Molecular recognition of TsaE by a minibinder

The target was TsaE, a tRNA threonylcarbamoyladenosine biosynthesis protein from an Actinomycetes bacterium, and the binder was an 86-residue miniprotein. Every structure, gain, loss and unchanged result described here was estimated by computation rather than measured.

Target sequence: MNTTMSFRTTSLGETHAFGEAVSELMNPGMTIVLVGGLGAGKTAFTQGVAKGLGIESRVTSPTFTMVATYDVDGRRGIRTLLHADLYRVGSGIEADDLAIGELVEEGAVAMVEWGDVAPDVLGGDQVFVHIETGSEDDERIFHFVDTDDIFNGGLISAAFERWGQS

Starting design: GKKEKKKRVIDVEIHLTSPDGEEYDYSFTLYLDKEDKPLISKLFQVIFKLISNKDLSPEEFKKLIKELEEIIKELKERYEEKEKEQ

Structure prediction before any mutation:
């Protein structure tokens, strides 16, 4: 039986507010791995986190560039927010070349979309957040899960392939 | 509709298994507003310790659960007070 904590939002505004609240918990060296389908809310949640860190820039998923960095004004020792999207990454070697782990070890906090494809190279204290849509249009459920359950069960590591087929 | 009524609220479900295999379940609603942010931050801090630390002794786990339940009780009370003000 797993340890999980689930948060349900019912609007984009609530999802942004939730991300802002989570930003209060982030310290240097923390990595949040975001798992969820296209349109599940990974980027919207990340926008909330960025707002909570005082980032005024527009935050969009770096699906094409894979990594974007944003300066933070030193809140709780955080100097950088790293936003990554590993959807197009084909191997752990390719993910390692992005140097996400090195930046996190230097004091960045990371929000990594699709990061379950290469967890070994992400570094930091990792927290996995699985996002699913609910029965209503803007309803989202954010599951904070133990990393051992993700790897030992194998179920979430295979979910990525199933979304490509739907 | 529902998005307008719940712009500032979030539903929380917490499912925990102790080191000894006991299960704990909590379900509640909270407002994400400025007054409650410090208490919500404490909630997350306790939860992250429970999620991320597999080496907790039973005594450490029990202490965190007691702290968690106190936080949840206060969040529930604040939620009900704000519902009456609406």
């Amino acid at each position: 039986m797993n340890t999980t904590m689930s948060f349900r939002t019912t609007s984009l505004g609530e999802t942004h507010a939730f991300g802002e609240a989570v930003s209060e918990l982030m310290n240097p060296g923390m990595t949040i791995v975001l798992v969820g389908g296209l349109g599940a809310g990974k980027t919207a949640f990340t926008q909330g986190v960025a707002k909570g860190l005082g980032i005024e820039s527009r935050v969009t998923s770096p699906t094409f560039t894979m990594v974007a960095t944003y300066d933070v004004d030193g809140r709780r020792g955080i100097r950088t927010l790293l936003h990554a999207d590993l959807y197009r990454v084909g191997s752990g070697i390719e993910a390692d070349d992005l140097a996400i782990g090195e930046l996190v070890e230097e004091g960045a906090v990371a929000m990594v979309e699709w990061g379950d494809v290469a967890p070994d190279v992400l570094g930091g204290d990792q927290v996995f957040v699985h996002i699913e849509t609910g029965s209503e249009d803007d309803e989202r459920i954010f599951h904070f899960v133990d990393t051992d359950d993700i790897f030992n069960g194998g179920l979430i590591s295979a979910a990525f392939e199933r979304w490509g087929q739907s | 509709g529902k998005k307008e009524k719940k712009k500032r609220v979030i539903d929380v479900e917490i499912h925990l298994t102790s080191p000894d295999g006991e299960e704990y379940d909590y379900s509640f609603t909270l407002y994400l507003d400025k007054e409650d942010k410090p208490l919500i931050s404490k909630l997350f801090q306790v939860i992250f310790k429970l999620i991320s630390n597999k080496d907790l002794s039973p005594e450490e786990f029990k202490k965190l659960i007691k702290e968690l339940e106190e936080i949840i009780k206060e969040l529930k009370e604040r939620y009900e007070e704000k519902e009456k003000e609406q």

In the starting design, the binder's first strand lay alongside the target's N-terminal strand, its residues Asp11, Glu13 and His15 making backbone hydrogen bonds with target Arg8, Ser6 and Thr4. The binder's first helix covered the neighboring nonpolar surface. There, Phe44 rested against target Met5, Phe7, Phe18, Ala21, Val22 and Leu25, while Phe48 met target Leu25, Met30 and Phe144.

1. K37F/S52K was expected to help. In the binder's first helix, Lys37 had formed a salt bridge with target Glu20, whereas Phe37 lay against target Ala21 and Glu24. Ser52 had lacked a stable partner, but Lys52 reached target Asp125 with a salt bridge and hydrogen-bonded to the backbone of Gln126. Binder Thr17 also paired with target Asn2, extending the sheet. Added nonpolar burial and the new charge pair could each have contributed. This design became the running best.

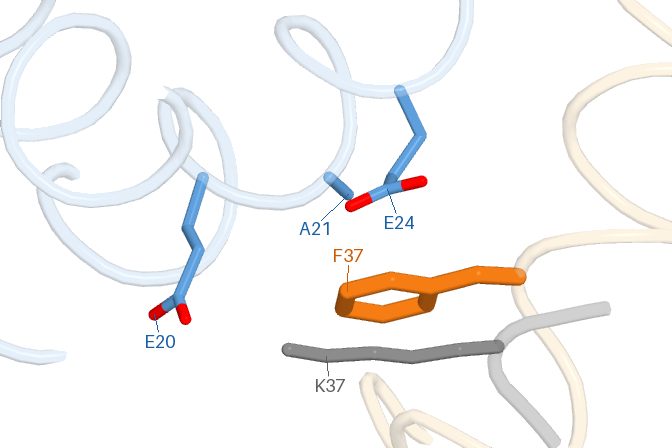
K37F beside target Glu20, Ala21 and Glu24, with the old side chain gray, the new one orange and target residues blue. Dashes in these pictures mark polar contacts in a single prediction; the discussion ignores those that don't recur across predictions.

2. I10A/D11E was also expected to help. Ala10, on the binder's first strand, only grazed the target, where Ile10 had contacted Phe7, Arg8, Thr9 and Phe18. Binder Glu11 kept the aspartate's backbone bond and salt bridge with target Arg8 and its contact with Trp163, while adding packing against Arg8. The longer acid may have fitted the arginine better, or the alanine may have relieved crowding. Both replacements were carried forward.

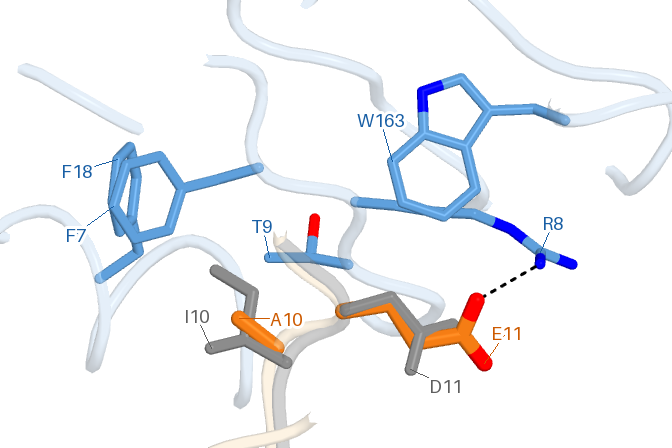
I10A/D11E with target Phe7, Arg8, Thr9, Phe18 and Trp163.

3. I14Q/L32N was expected to hurt badly, and no reliable complex was predicted. Binder Ile14, on the first strand, had touched target Met5, and Leu32, in a loop, had covered target Ala17 and Phe18. Amides probably suited these nonpolar surfaces poorly, since burying them costs hydrogen bonds to water.

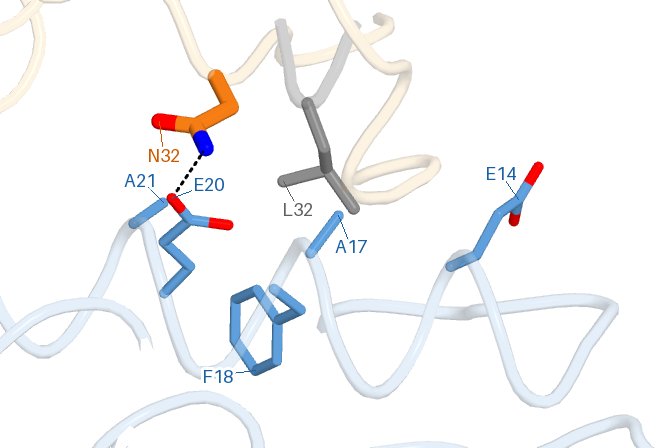
L32N near target Glu14, Ala17, Phe18, Glu20 and Ala21.

4. A large setback was expected from L30Y/F44I, which also left the binding mode uncertain. Leu30, on the binder's second strand, had only brushed target Phe7, but Phe44 had spanned target Met5, Phe7, Phe18, Val22, Leu25 and Phe144. The smaller, branched isoleucine may have underfilled that patch, although crowding by the tyrosine could not be excluded.

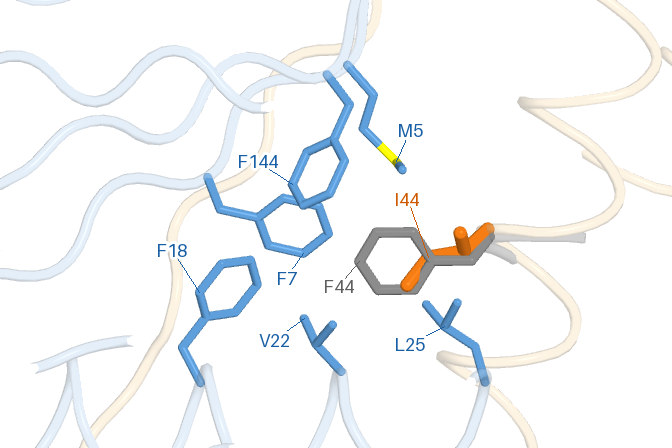
F44I, laid onto the earlier pose, among target Met5, Phe7, Phe18, Val22, Leu25 and Phe144.

5. E13F/L56S was expected to hurt. Binder Phe13 preserved the backbone bond to target Ser6 and lay against Ala159, Arg162 and Trp163, but gave up the glutamate's salt bridge with Arg162. In a binder loop, Ser56 lost the leucine's contact with target Met1. Aromatic packing apparently failed to offset these losses.

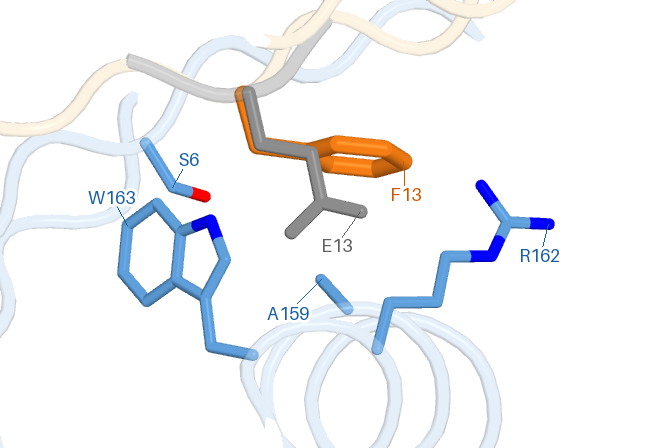
E13F with target Ser6, Ala159, Arg162 and Trp163.

6. E13H/F61L was expected to hurt severely, yielding no dependable placement on the target. Histidine, usually uncharged, could not reproduce the salt bridge from binder Glu13 to target Arg162. Leucine also removed the ring with which Phe61, in the binder's second helix, had met target Met1. Either change might have been responsible.

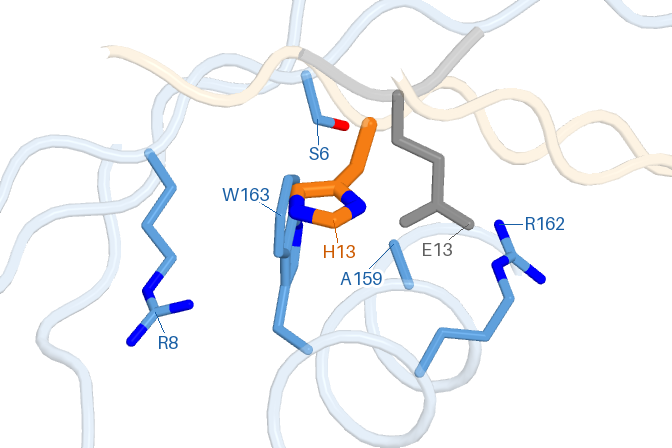
E13H, superimposed on the earlier pose, near target Ser6, Arg8, Arg162 and Trp163.

7. With L16E/K54W, the expectation was again substantial harm, and the complex could not be modelled confidently. Glutamate put a charge where the binder's strand residue Leu16 had rested on target Thr3. Tryptophan removed the positive charge that loop residue Lys54 had offered target Asp146. Both plausibly spoiled a chemical match.

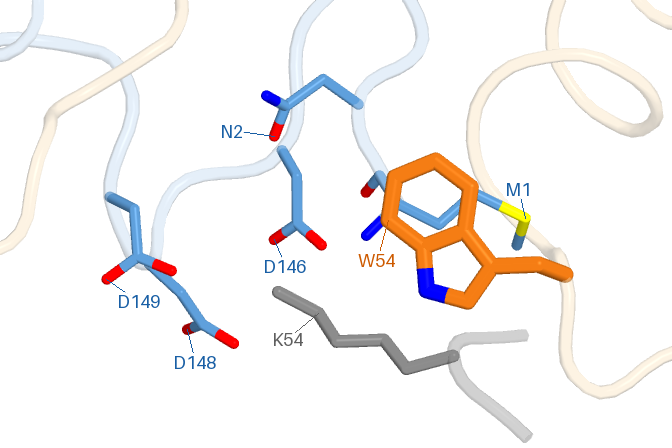
K54W, placed on the earlier pose, near target Met1, Asp146, Asp148 and Asp149.

8. R8V/A10K was expected to hurt greatly and gave no trustworthy arrangement. Binder Arg8, just before the first strand, had lain against target Glu14 and Ala17, which valine might not reach. At binder position 10, both isoleucine and alanine had been accommodated near target Phe7, suggesting that lysine's charge or length could be unwelcome.

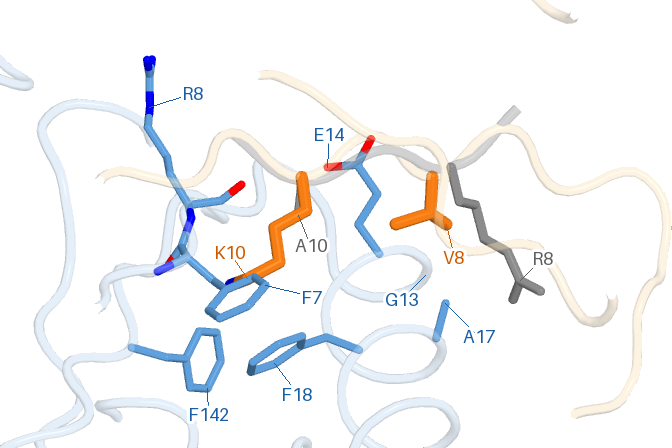
R8V/A10K, overlaid on the earlier pose, with target Phe7, Arg8, Glu14, Ala17 and Phe18.

9. Heavy damage was expected from E13D/L32K. Binder Asp13 retained the backbone bond to target Ser6 but no longer reached Arg162 or Trp163, so negative charge alone seemed insufficient. Binder Lys32 traded packing on target Ala17 and Phe18 for a salt bridge with Glu20. The bridge between binder Glu11 and target Arg8 disappeared too. As in trial 3, a polar residue at position 32 accompanied a large decline.

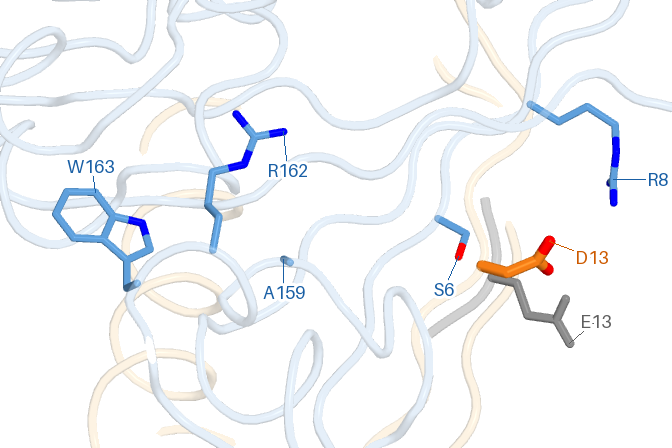
E13D beside target Ser6, Arg8, Arg162 and Trp163.

10. V9F/P19D was expected to hurt considerably. At the start of the binder's first strand, Phe9 only skimmed target Arg8 and Glu14 and lost the valine's backbone hydrogen bond to Glu14. Just past the other end, Asp19 hydrogen-bonded to the backbone of target Met1 in place of the proline's packing. The strand's ends may have been unsettled, though these modest contact changes did not fully explain the decline.

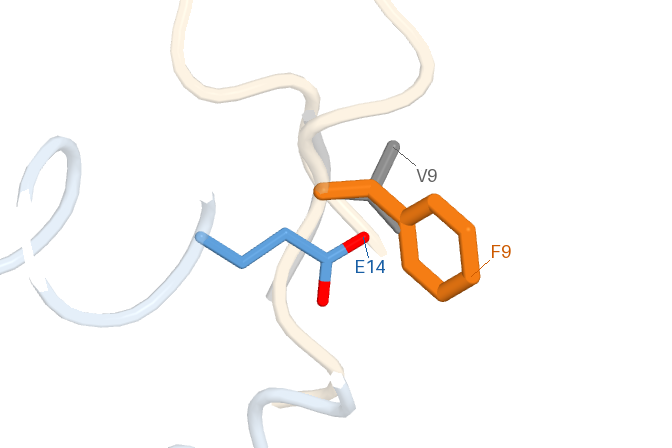
V9F next to target Glu14.

11. V12R/L16Y was expected to do major harm, with no convincing complex emerging. Binder Val12 had nestled against target Met5 and Phe7, an unlikely home for a long, charged arginine. Tyrosine added bulk where binder Leu16 had met target Thr3. Together with trial 7, this hinted that position 16 preferred an aliphatic side chain.

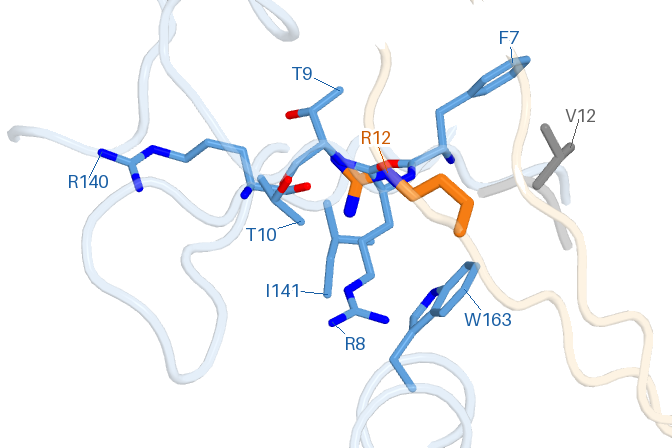
V12R, set onto the earlier pose, near target Phe7, Arg8, Thr9, Arg140 and Trp163.

12. The helix replacements F37W/I51Y were expected to hurt. Binder Trp37 touched target Glu20, Ala21 and Glu24, just as the phenylalanine had. Binder Tyr51 kept the isoleucine's contacts with target Val145 and Asp146 but lost Thr3 and Phe144. Binder Glu11 and Glu13 also stopped touching target Trp163, so the larger rings may have shifted the fit.

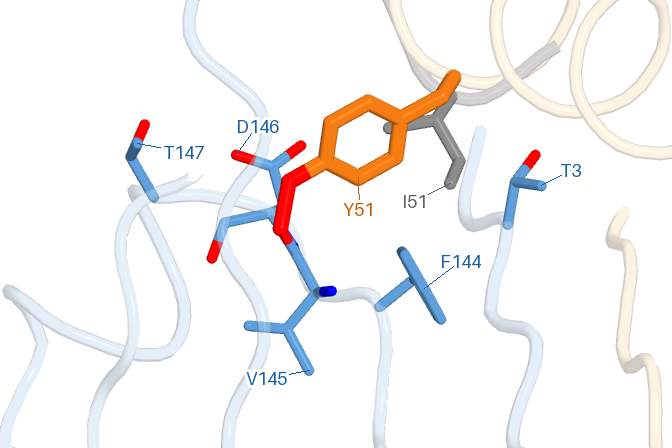
I51Y with target Thr3, Phe144, Val145, Asp146 and Thr147.

13. For E11Q/E13L, a steep loss was expected, and the binder found no well-defined position. The replacements neutralized the binder's strand glutamates, which had paired with target Arg8 and Arg162. Glutamine is nearly the same size as glutamate and leucine offers packing, but neither can form a salt bridge, a likely reason for the decline.

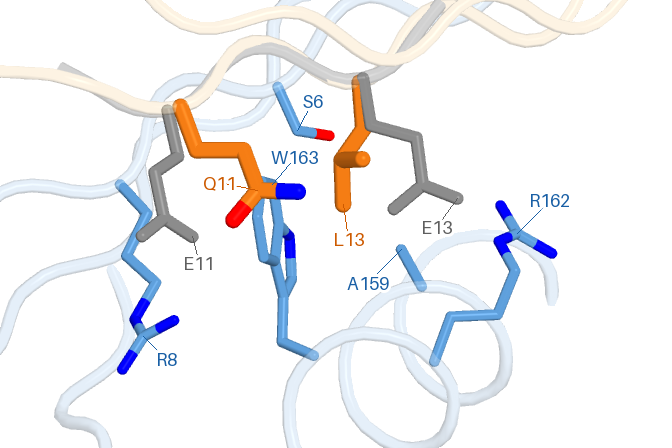
E11Q/E13L, mapped onto the earlier pose, with target Ser6, Arg8, Arg162 and Trp163.

14. I14L/F61Y was expected to hurt sharply. Binder Leu14 still touched target Met5, while Tyr61 left target Met1 and only grazed Thr3. The backbone bond between binder Thr17 and target Asn2 vanished, as did the strand glutamates' packing on target Trp163. Losing isoleucine's strand-favoring branching or adding a hydroxyl may have disturbed the alignment.

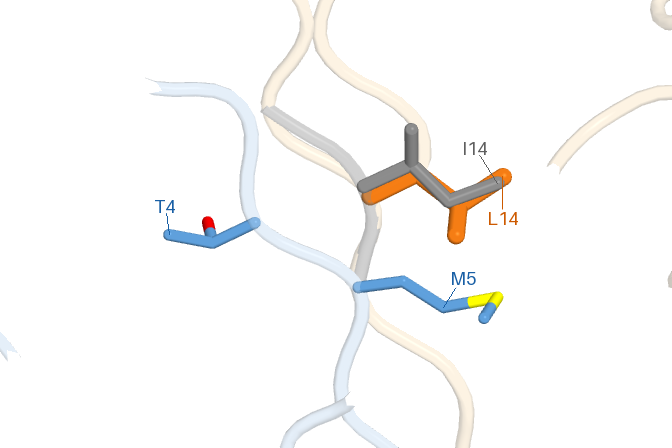
I14L alongside target Thr4 and Met5.

15. H15N/I65V was expected to help. Binder Asn15 kept the histidine's backbone pairing with target Thr4 and added a further hydrogen bond to it. Position 65, in the binder's second helix, had no lasting target contact before or after, while binder Ile47 gained one with target Thr3. The new hydrogen bond was a plausible cause, though an indirect effect of the valine remained possible. This design became the running best.

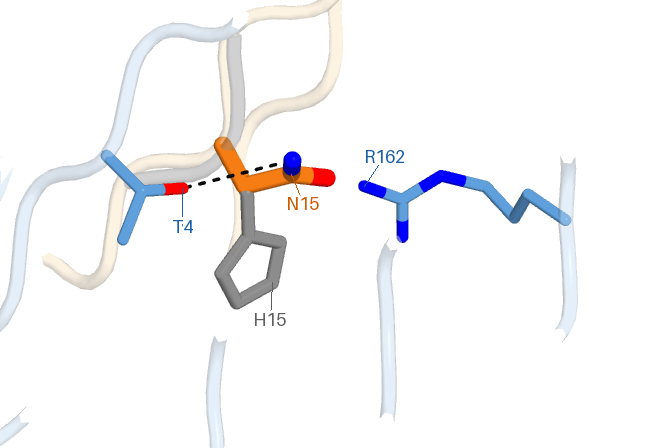
H15N with target Thr4 and Arg162.

The design from trial 15 was the best overall, predicted to be far better than the start, with a confidently modelled interface. It carried I10A/D11E/H15N/K37F/S52K/I65V.

Final design: GKKEKKKRVAEVEINLTSPDGEEYDYSFTLYLDKEDFPLISKLFQVIFKLIKNKDLSPEEFKKLVKELEEIIKELKERYEEKEKEQ

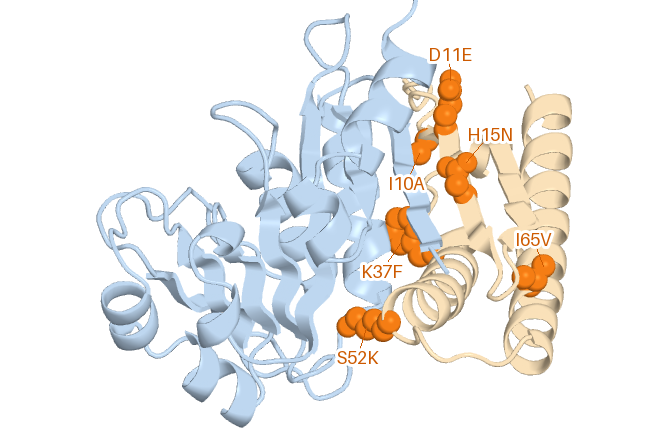
The whole final complex, with the target pale blue, the binder pale orange and side chains that differ from the start as orange spheres.

The predictions favored a binder strand paired with the target from Asn2 to Arg8, backed by a helix covering the adjacent nonpolar patch. Because replacements came in pairs, individual preferences remained inferences. On the strand, the favored pattern was glutamates at 11 and 13 for target Arg8 and Arg162, asparagine at 15 for target Thr4, a small residue at 10, and aliphatic Val12, Ile14 and Leu16. Binder Phe44 and Phe48 covered the central patch, flanked by Leu32, Phe37 and Ile51, while Pro19, Leu56 and Phe61 gathered around target Met1. At the rim, binder Lys52 and Lys54 matched target Asp125 and Asp146. The predictions argued against shortening or neutralizing the acid at 13, putting polar groups on the nonpolar surfaces, shrinking Phe44, and adding aromatic bulk where a smaller side chain already fitted.